# Fitting a helical minibinder to a DNA transformation protein

The surface this binder covers is a stretch of beta strands and loops bordered by a helix, with methionines and aromatic rings lying near lysines and arginines. It belongs to a DNA transformation protein from Hyphomicrobiales, and the 63-residue minibinder lays two helices across it.

Target sequence: MDVADLVDIFQAFGPVRVKRMFGGHGVYRDTLMFALEVDGTIFLKADDSSKSLFEGAGARPFAYARQGGRTVVMSFWSLPDAALDDPAEAARWAELAFAAARRAQQAKMQRGMKPKLKPKAGAATRKN

Starting binder sequence: MSAKKKLLAFFLFVLGNTISDHVDFTMARIRENGGGEPSAAERERYEWIVLLRADKMREFNAE

The two are predicted to dock like this:
């Protein structure tokens, strides 16, 4: 799968940057990687907020591992097959992936900040 | 680079991203709670991902 194919798949999502990596591709919006392409298979970033949606659509994690009877759920999940020929579907999944990438960036930025002294039940306002 | 080594490189990248996300989300949760320690489940998940990545790194280097 080449760069033009990836741009076409995500055409309804918006402008993306595609960079080669390890003989496949990383796909970015702005500065955030939201997708990988490995041997013609597209994987989208997910987190605990979005994994059930991918799983419910029959997606699979890029790599999942079982060691000592435990399973590690990876941060990249396959694009559901229905989206490969449907730019609107691909855009819906890409929006979920980009949102997961933004949540990870926000958590990383907060890691460098002092702890907030608010009750757990009170939601803190987060910056983008 | 062989096809297998390329797939291992992607696997290592995804594991690294998974570790980074886990650390960042754990620390964010601790910050929102006003301090504290990682939970037992958070510590176990971290240790598991690190061990798996180390195993895959050995496999990558052997290719």
């Amino acid at each position: 799968m080449d760069v033009a194919d990836l741009v076409d798949i995500f055409q309804a999502f918006g402008p993306v940057r595609v960079k080669r990596m390890f003989g496949g591709h990383g796909v970015y919006r702005d500065t955030l990687m939201f997708a990988l392409e490995v041997d013609g298979t597209i994987f989208l970033k997910a987190d605990d907020s979005s994994k059930s949606l991918f799983e419910g659509a029959g997606a699979r994690p890029f790599a999942y591992a079982r060691q000592g009877g435990r399973t590690v759920v990876m941060s990249f999940w396959s694009l559901p097959d229905a989206a490969l020929d449907d730019p609107a579907e691909a855009a819906r999944w890409a929006e979920l992936a980009f949102a997961a990438a933004r949540r990870a960036q926000q958590a990383k930025m907060q890691r460098g900040m002092k702890p907030k002294l608010k009750p757990k039940a009170g939601a803190a306002t987060r910056k983008n | 680079m062989s096809a297998k080594k390329k797939l291992l490189a992607f696997f290592l990248f995804v594991l690294g991203n998974t570790i980074s996300d886990h650390v960042d989300f754990t620390m964010a949760r601790i910050r929102e709670n006003g301090g504290g320690e990682p939970s037992a489940a958070e510590r176990e998940r971290y240790e598991w991902i690190v061990l798996l990545r180390a195993d895959k790194m050995r496999e990558f280097n052997a290719e």

All structures and binding effects here come from computation, not from measurement. Each step applies one or more edits to the template, meaning the best design so far, and is compared with it. Edits are always in the binder.

## The first helix and its neighbors

Binder F10, on the first helix, sits among the target's M21, F22, G24, L36, V38 and F62. What happens when F10L trades its ring for a smaller hydrophobic side chain?

Computed binding goes down. Leucine still touches V38 and F62 but loses the rest of the pocket, which suggests that this position needs reach as well as hydrophobicity.

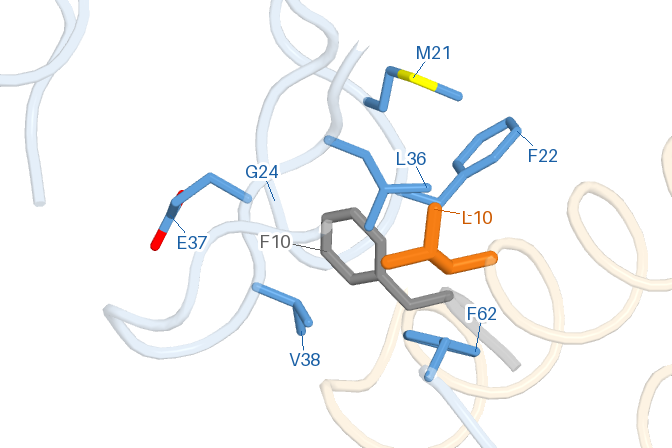
F10L near target M21, F22, L36, V38 and F62, with the old side chain in gray, the new one in orange and target residues in blue. Only one of the repeated predictions is pictured each time, with dashes for its possible hydrogen bonds; the text goes by what most predictions agree on, which may be fewer bonds.

Binder K6 rests on target F22, F25 lies against the target helix at R103, A104 and A107, and D55 hydrogen-bonds to target Q67. How does K6E/F25L/D55H fare?

It scores far below the template, and no reliable bound arrangement emerges. A reversed charge, a lost ring and an altered hydrogen-bond partner arrive together, so the blame cannot be assigned to any one of them.

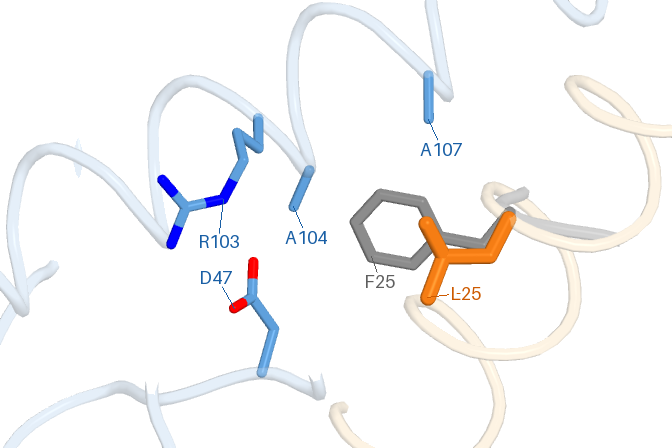
F25L, overlaid on the template's pose, beside target D47, R103, A104 and A107.

Next to binder F10 and its pocket, F11 touches the target's F62, A63 and M74. What does F10R/F11R do here?

Predicted affinity decreases sharply, and the binder's placement becomes uncertain. Arginine is long enough to reach these surfaces, but burying its charge among nonpolar side chains is probably costly.

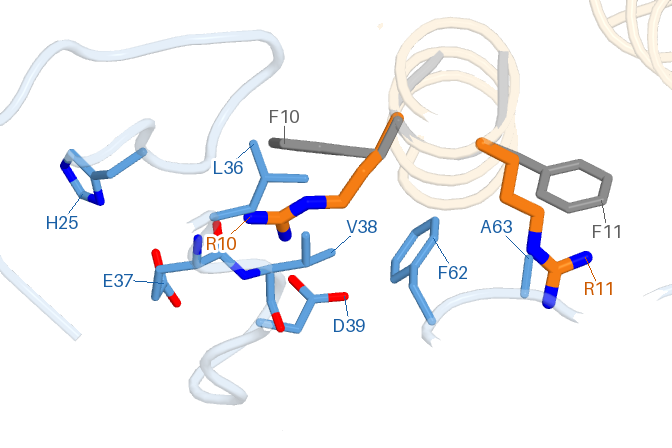
F10R/F11R, overlaid on the template's pose, near target L36, V38, F62 and A63.

Binder F13 nestles against target M21, F22, M33 and L36. F13H keeps a flat ring there while making it smaller and more polar. Which way does the prediction move?

Computed binding goes down steeply, leaving no dependable model of the complex. This edit stands alone, so position 13 clearly matters. Histidine's nitrogens likely give up water without finding hydrogen-bond partners in this greasy patch.

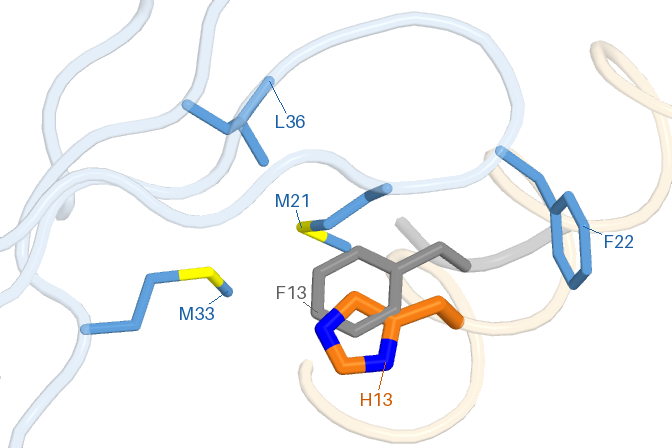
F13H among target M21, F22, M33 and L36.

Farther along the helix, binder A28 sits against target A107, while R31 lies along target Q110 and R111 and hydrogen-bonds to their backbone and that of M113. What follows from A28L/R31E?

The variant scores far below the template and has no well-defined position on the target. Leucine may crowd a gap suited to alanine, and glutamate cannot donate hydrogen bonds to backbone carbonyls as arginine does. Either could be responsible.

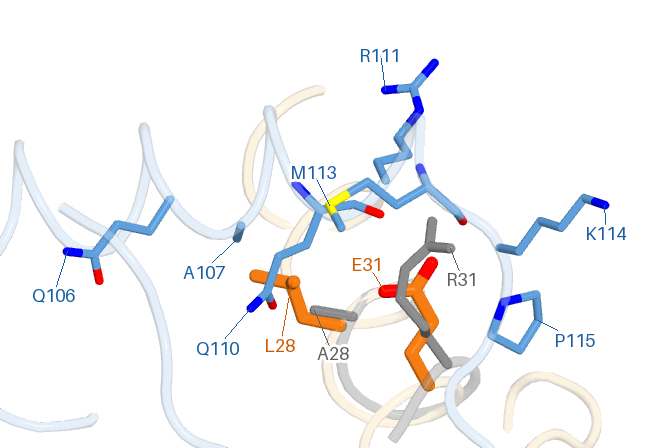
A28L/R31E, overlaid on the template's pose, near target A107, Q110, R111 and M113.

F13Y/I49T adds a hydroxyl to the ring facing target M21, F22, M33 and L36, and puts another on the second helix, where binder I49 meets target V72. How does the interface respond?

Predicted affinity decreases greatly. Y13 keeps its neighbors except F22, and T49 still touches V72. Elsewhere, binder W48 leaves V72, and the hydrogen bond from binder N17 to target S75 gives way to one from D21. The cost may lie in making hydrophobic contacts more polar, even where they persist.

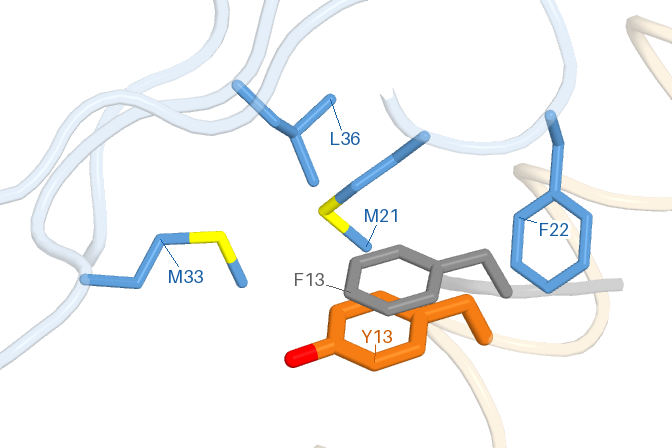
F13Y beside target M21, F22, M33 and L36.

Binder L15 leans on target M74. What is the effect of the much larger side chain in L15W?

Computed binding goes down a long way, and the complex cannot be modelled with confidence. The space beside M74 may be too tight for a rigid double ring.

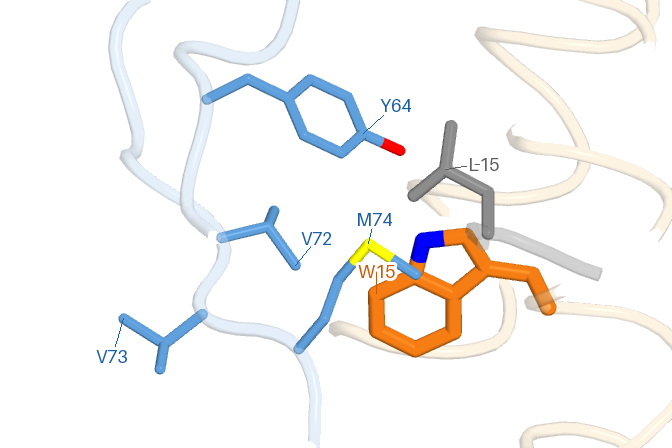
L15W near target Y64, V72, V73 and M74.

Binder L7 only grazes target V38 and F62, F13 occupies its methionine-rich patch, and D24 lies against target A107 and K108 while forming a salt bridge with R111. Where does L7F/F13M/D24Y land?

It scores below the template, with the binder sitting differently. F7 now meets target F62, Y64 and V72, M13 retains M21 and L36, and Y24 has no lasting contact. Losing the ring at 13 or the salt bridge at 24 may matter, but the shifted pose blurs each edit's share.

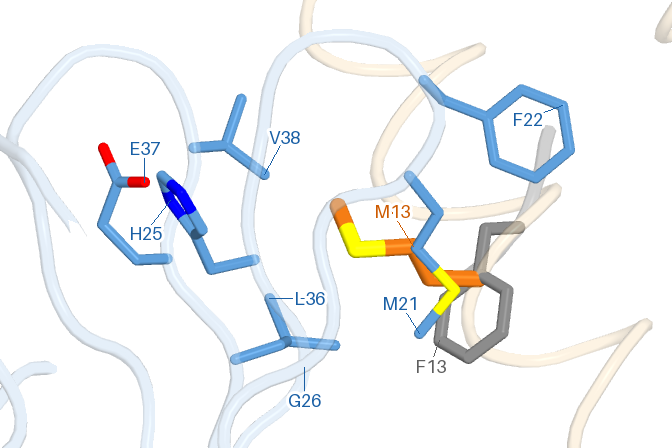
F13M with target M21, F22, H25, L36 and V38.

Binder R31 holds the target backbone at Q110, R111 and M113, and G34, in the loop just beyond, brushes target K116. What comes of R31A/G34P?

Predicted affinity decreases markedly, with no trustworthy placement for the binder. Alanine cannot make arginine's side-chain hydrogen bonds, and proline restricts a loop that glycine leaves flexible. Both steps that replace R31 do badly, though neither isolates it.

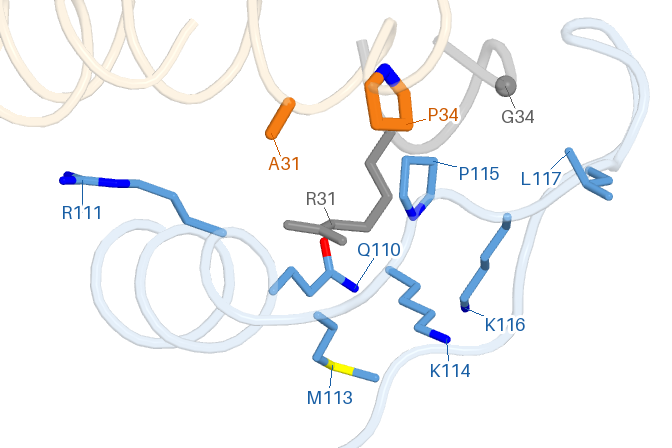
R31A/G34P, overlaid on the template's pose, near target Q110, R111, M113 and K116.

## The target's strands, where both helices meet

Binder F11 contacts target F62, A63 and M74, L15 shares M74, and L52 on the second helix touches target A65 and Q67. All three stay hydrophobic in F11L/L15F/L52I. How does it compare?

It scores far below the template, and its bound geometry is unresolved. Shape apparently matters even when the chemistry is similar. A ring at 15 could cause the crowding suspected for L15W, although the other edits may contribute.

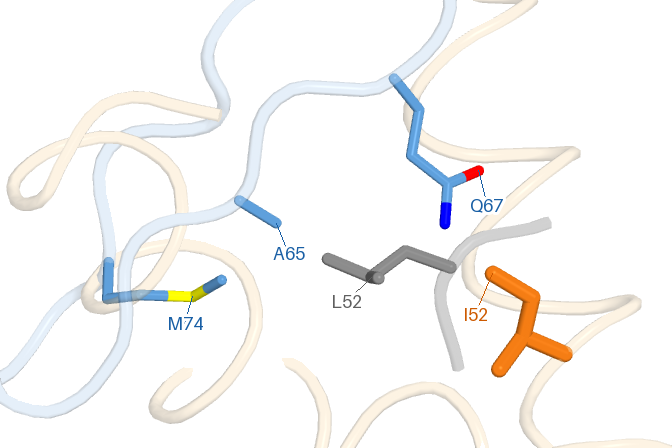
L52I, overlaid on the template's pose, beside target A65, Q67 and M74.

Binder F10 spans the target pocket from M21 and F22 to V38 and F62. What if F10W enlarges its ring?

Computed binding goes down heavily, and no convincing complex results. Taken with F10L, this points to a pocket sized for phenylalanine, which leucine underfills and tryptophan overfills.

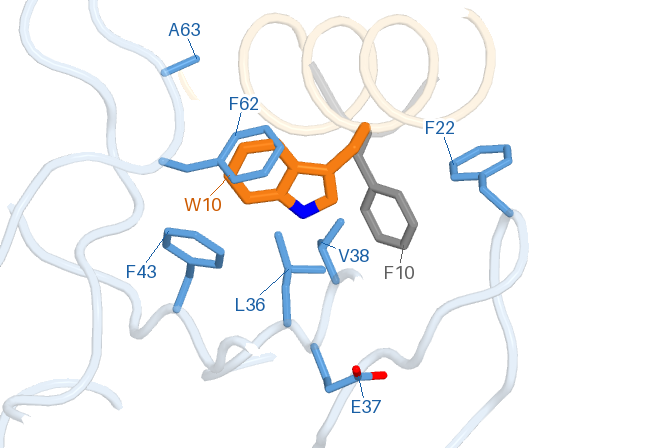
F10W, overlaid on the template's pose, among target F22, L36, V38, F43 and F62.

Binder E32 has no stable contact with the target, while W48 lies across target Q67, R70 and V72. What does E32A/W48D bring?

Predicted affinity increases, and this variant becomes the template. D48 forms a salt bridge with R70, while A32 remains out of contact. The first helix also adjusts: F11, T18 and F25 pick up target Y64, M74 and D47 respectively, F10 leaves target F22, and N17 and T18 lose hydrogen bonds to target S75. Pairing an acid with the target's arginine is a plausible explanation, but neither edit is tested alone.

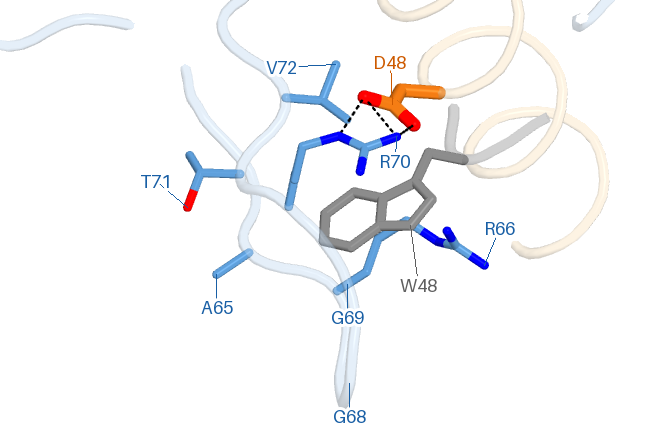
W48D near target R66, R70 and V72.

In this template, binder A9 faces target F22, E47 has no regular target partner, and L52 lies among target Y64, R66 and V72. How does A9I/E47D/L52F turn out?

Computed binding goes down sharply, and the binder's position is left in doubt. Extra bulk at 9 or 52 may hold the surfaces apart, and aspartate is less favorable in a helix than glutamate. This step cannot separate those possibilities.

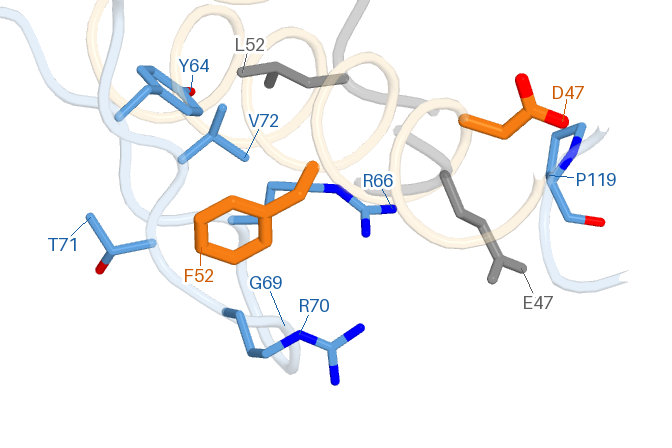
E47D/L52F, overlaid on the template's pose, near target Y64, R66, R70 and V72.

## Around target V38, F62 and Y64

Binder L7 lies at the rim of the interface, just within reach of target V38 and D39. What does L7F do on its own?

It scores above the template and is carried forward. F7 only skims target V38 and F62, so the contacts do not explain the gain. The same edit is part of the lower-scoring L7F/F13M/D24Y, a reminder that a group's result need not apply to each member.

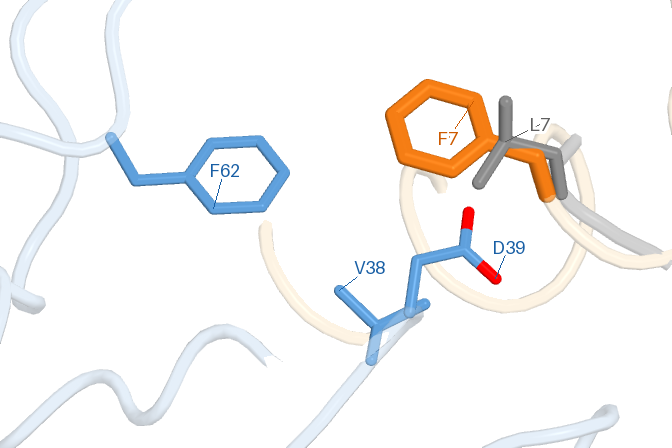
L7F beside target V38, D39 and F62.

Binder F10 now rests on target L36, V38 and F62, and V23 makes glancing contact with target R111. What is the result of F10L/V23D?

Predicted affinity decreases steeply, without a settled pose. F10L is already unfavorable alone in the starting design. Any attraction between D23 and R111 evidently fails to compensate, and aspartate may also weaken the helix.

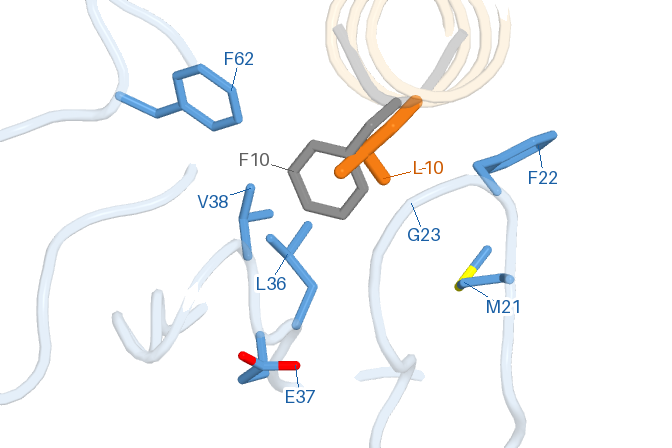
F10L among target M21, F22, L36, V38 and F62.

Binder F11 presses against target F62, Y64 and M74. How does the small polar amide of F11N perform there?

Computed binding goes down. N11 still touches F62 and Y64 and even hydrogen-bonds to Y64, but it loses M74, and binder K56 loses its own hydrogen bond to Y64. The likely net effect is one hydrogen bond exchanged for another, with less hydrophobic surface buried.

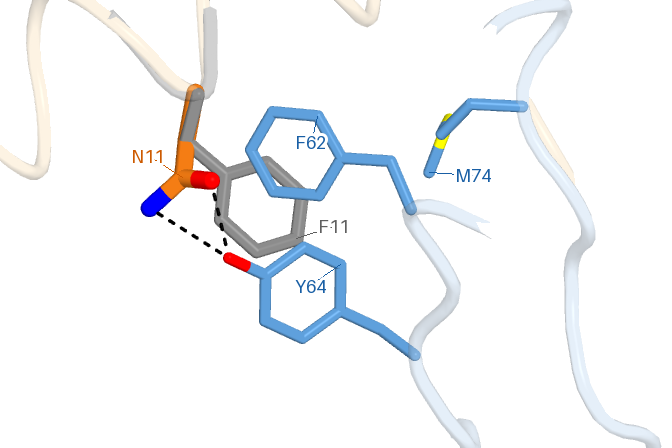
F11N beside target F62, Y64 and M74.

With A32, D48 and F7 in the binder, and F10 on target L36, V38 and F62, what does F10W do in this setting?

It scores far below the template. W10 keeps V38 and F62 and reaches target F43, but gives up L36. The larger ring probably cannot sit as phenylalanine does, and the preference holds in both backgrounds.

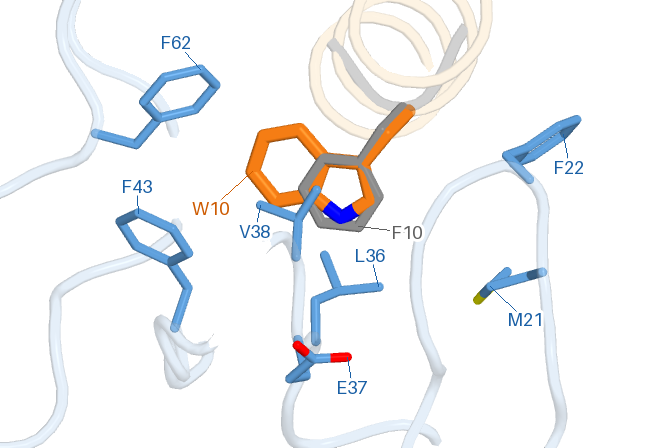
F10W among target L36, V38, F43 and F62.

Binder F7 skims target V38 and F62, F11 covers target F62, Y64 and M74, and I49 now scarcely reaches target V72. Where does F7L/F11I/I49L rank?

Predicted affinity increases, and the variant becomes the template. L7 stays peripheral, I11 rests on Y64, and L49 sits against V72. Binder F10 also regains target M21, V14 gains target L36, and D48 meets V72. A closer fit among these neighbors may outweigh the loss of the ring at 11, though no single edit can take the credit.

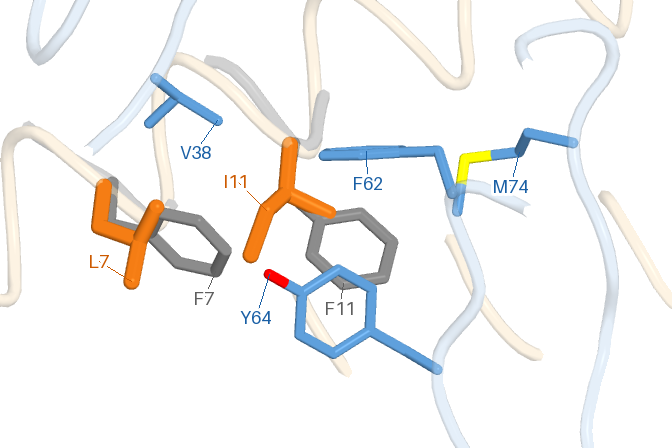
F7L/F11I near target V38, F62, Y64 and M74.

## The interface as a whole

This last variant is the best overall and scores far above the start. It carries F11I/E32A/W48D/I49L, with position 7 back at leucine, and its interface is predicted with confidence.

Final binder sequence: MSAKKKLLAFILFVLGNTISDHVDFTMARIRANGGGEPSAAERERYEDLVLLRADKMREFNAE

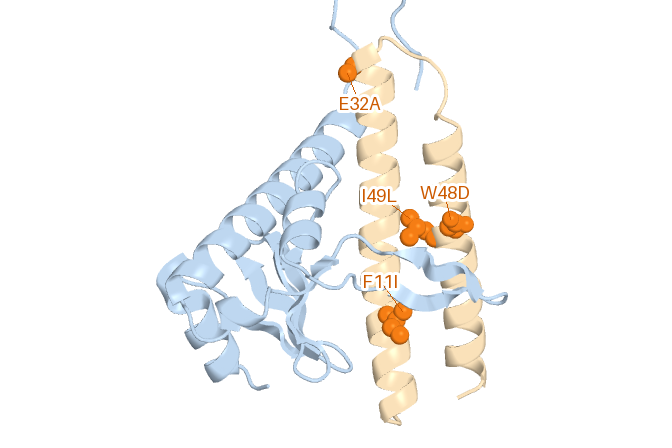
The final complex, with the target in pale blue, the binder in pale orange and side chains that differ from the start as orange spheres.

The predictions favor a precisely sized hydrophobic face on the binder's first helix. Phenylalanine is preferred at 10, in the target pocket of M21, L36, V38 and F62, and at 13, against target M21 and M33. Leucine at 15 suits target M74, alongside the unedited V14. Position 11 appears to want a nonpolar side chain against target Y64, with isoleucine serving in the best combination.

Polar contacts surround this core. Binder D21 and D24 pair with target K45 and R111, and R31 holds the backbone of target Q110 and M113, while F25 and the small A28 lie against the target helix. On the second helix, the favored design places an acid at 48 beside target R66 and R70, with leucines at 49 and 52 on target V72. These preferences are less certain, because they rest on modelled contacts and grouped edits.

The predictions argue against shrinking or enlarging the side chain at 10, putting polar groups at 11 or 13, and adding a bulky ring at 15. More tentatively, they disfavor replacing R31 or adding bulk at 9, 28 or 52.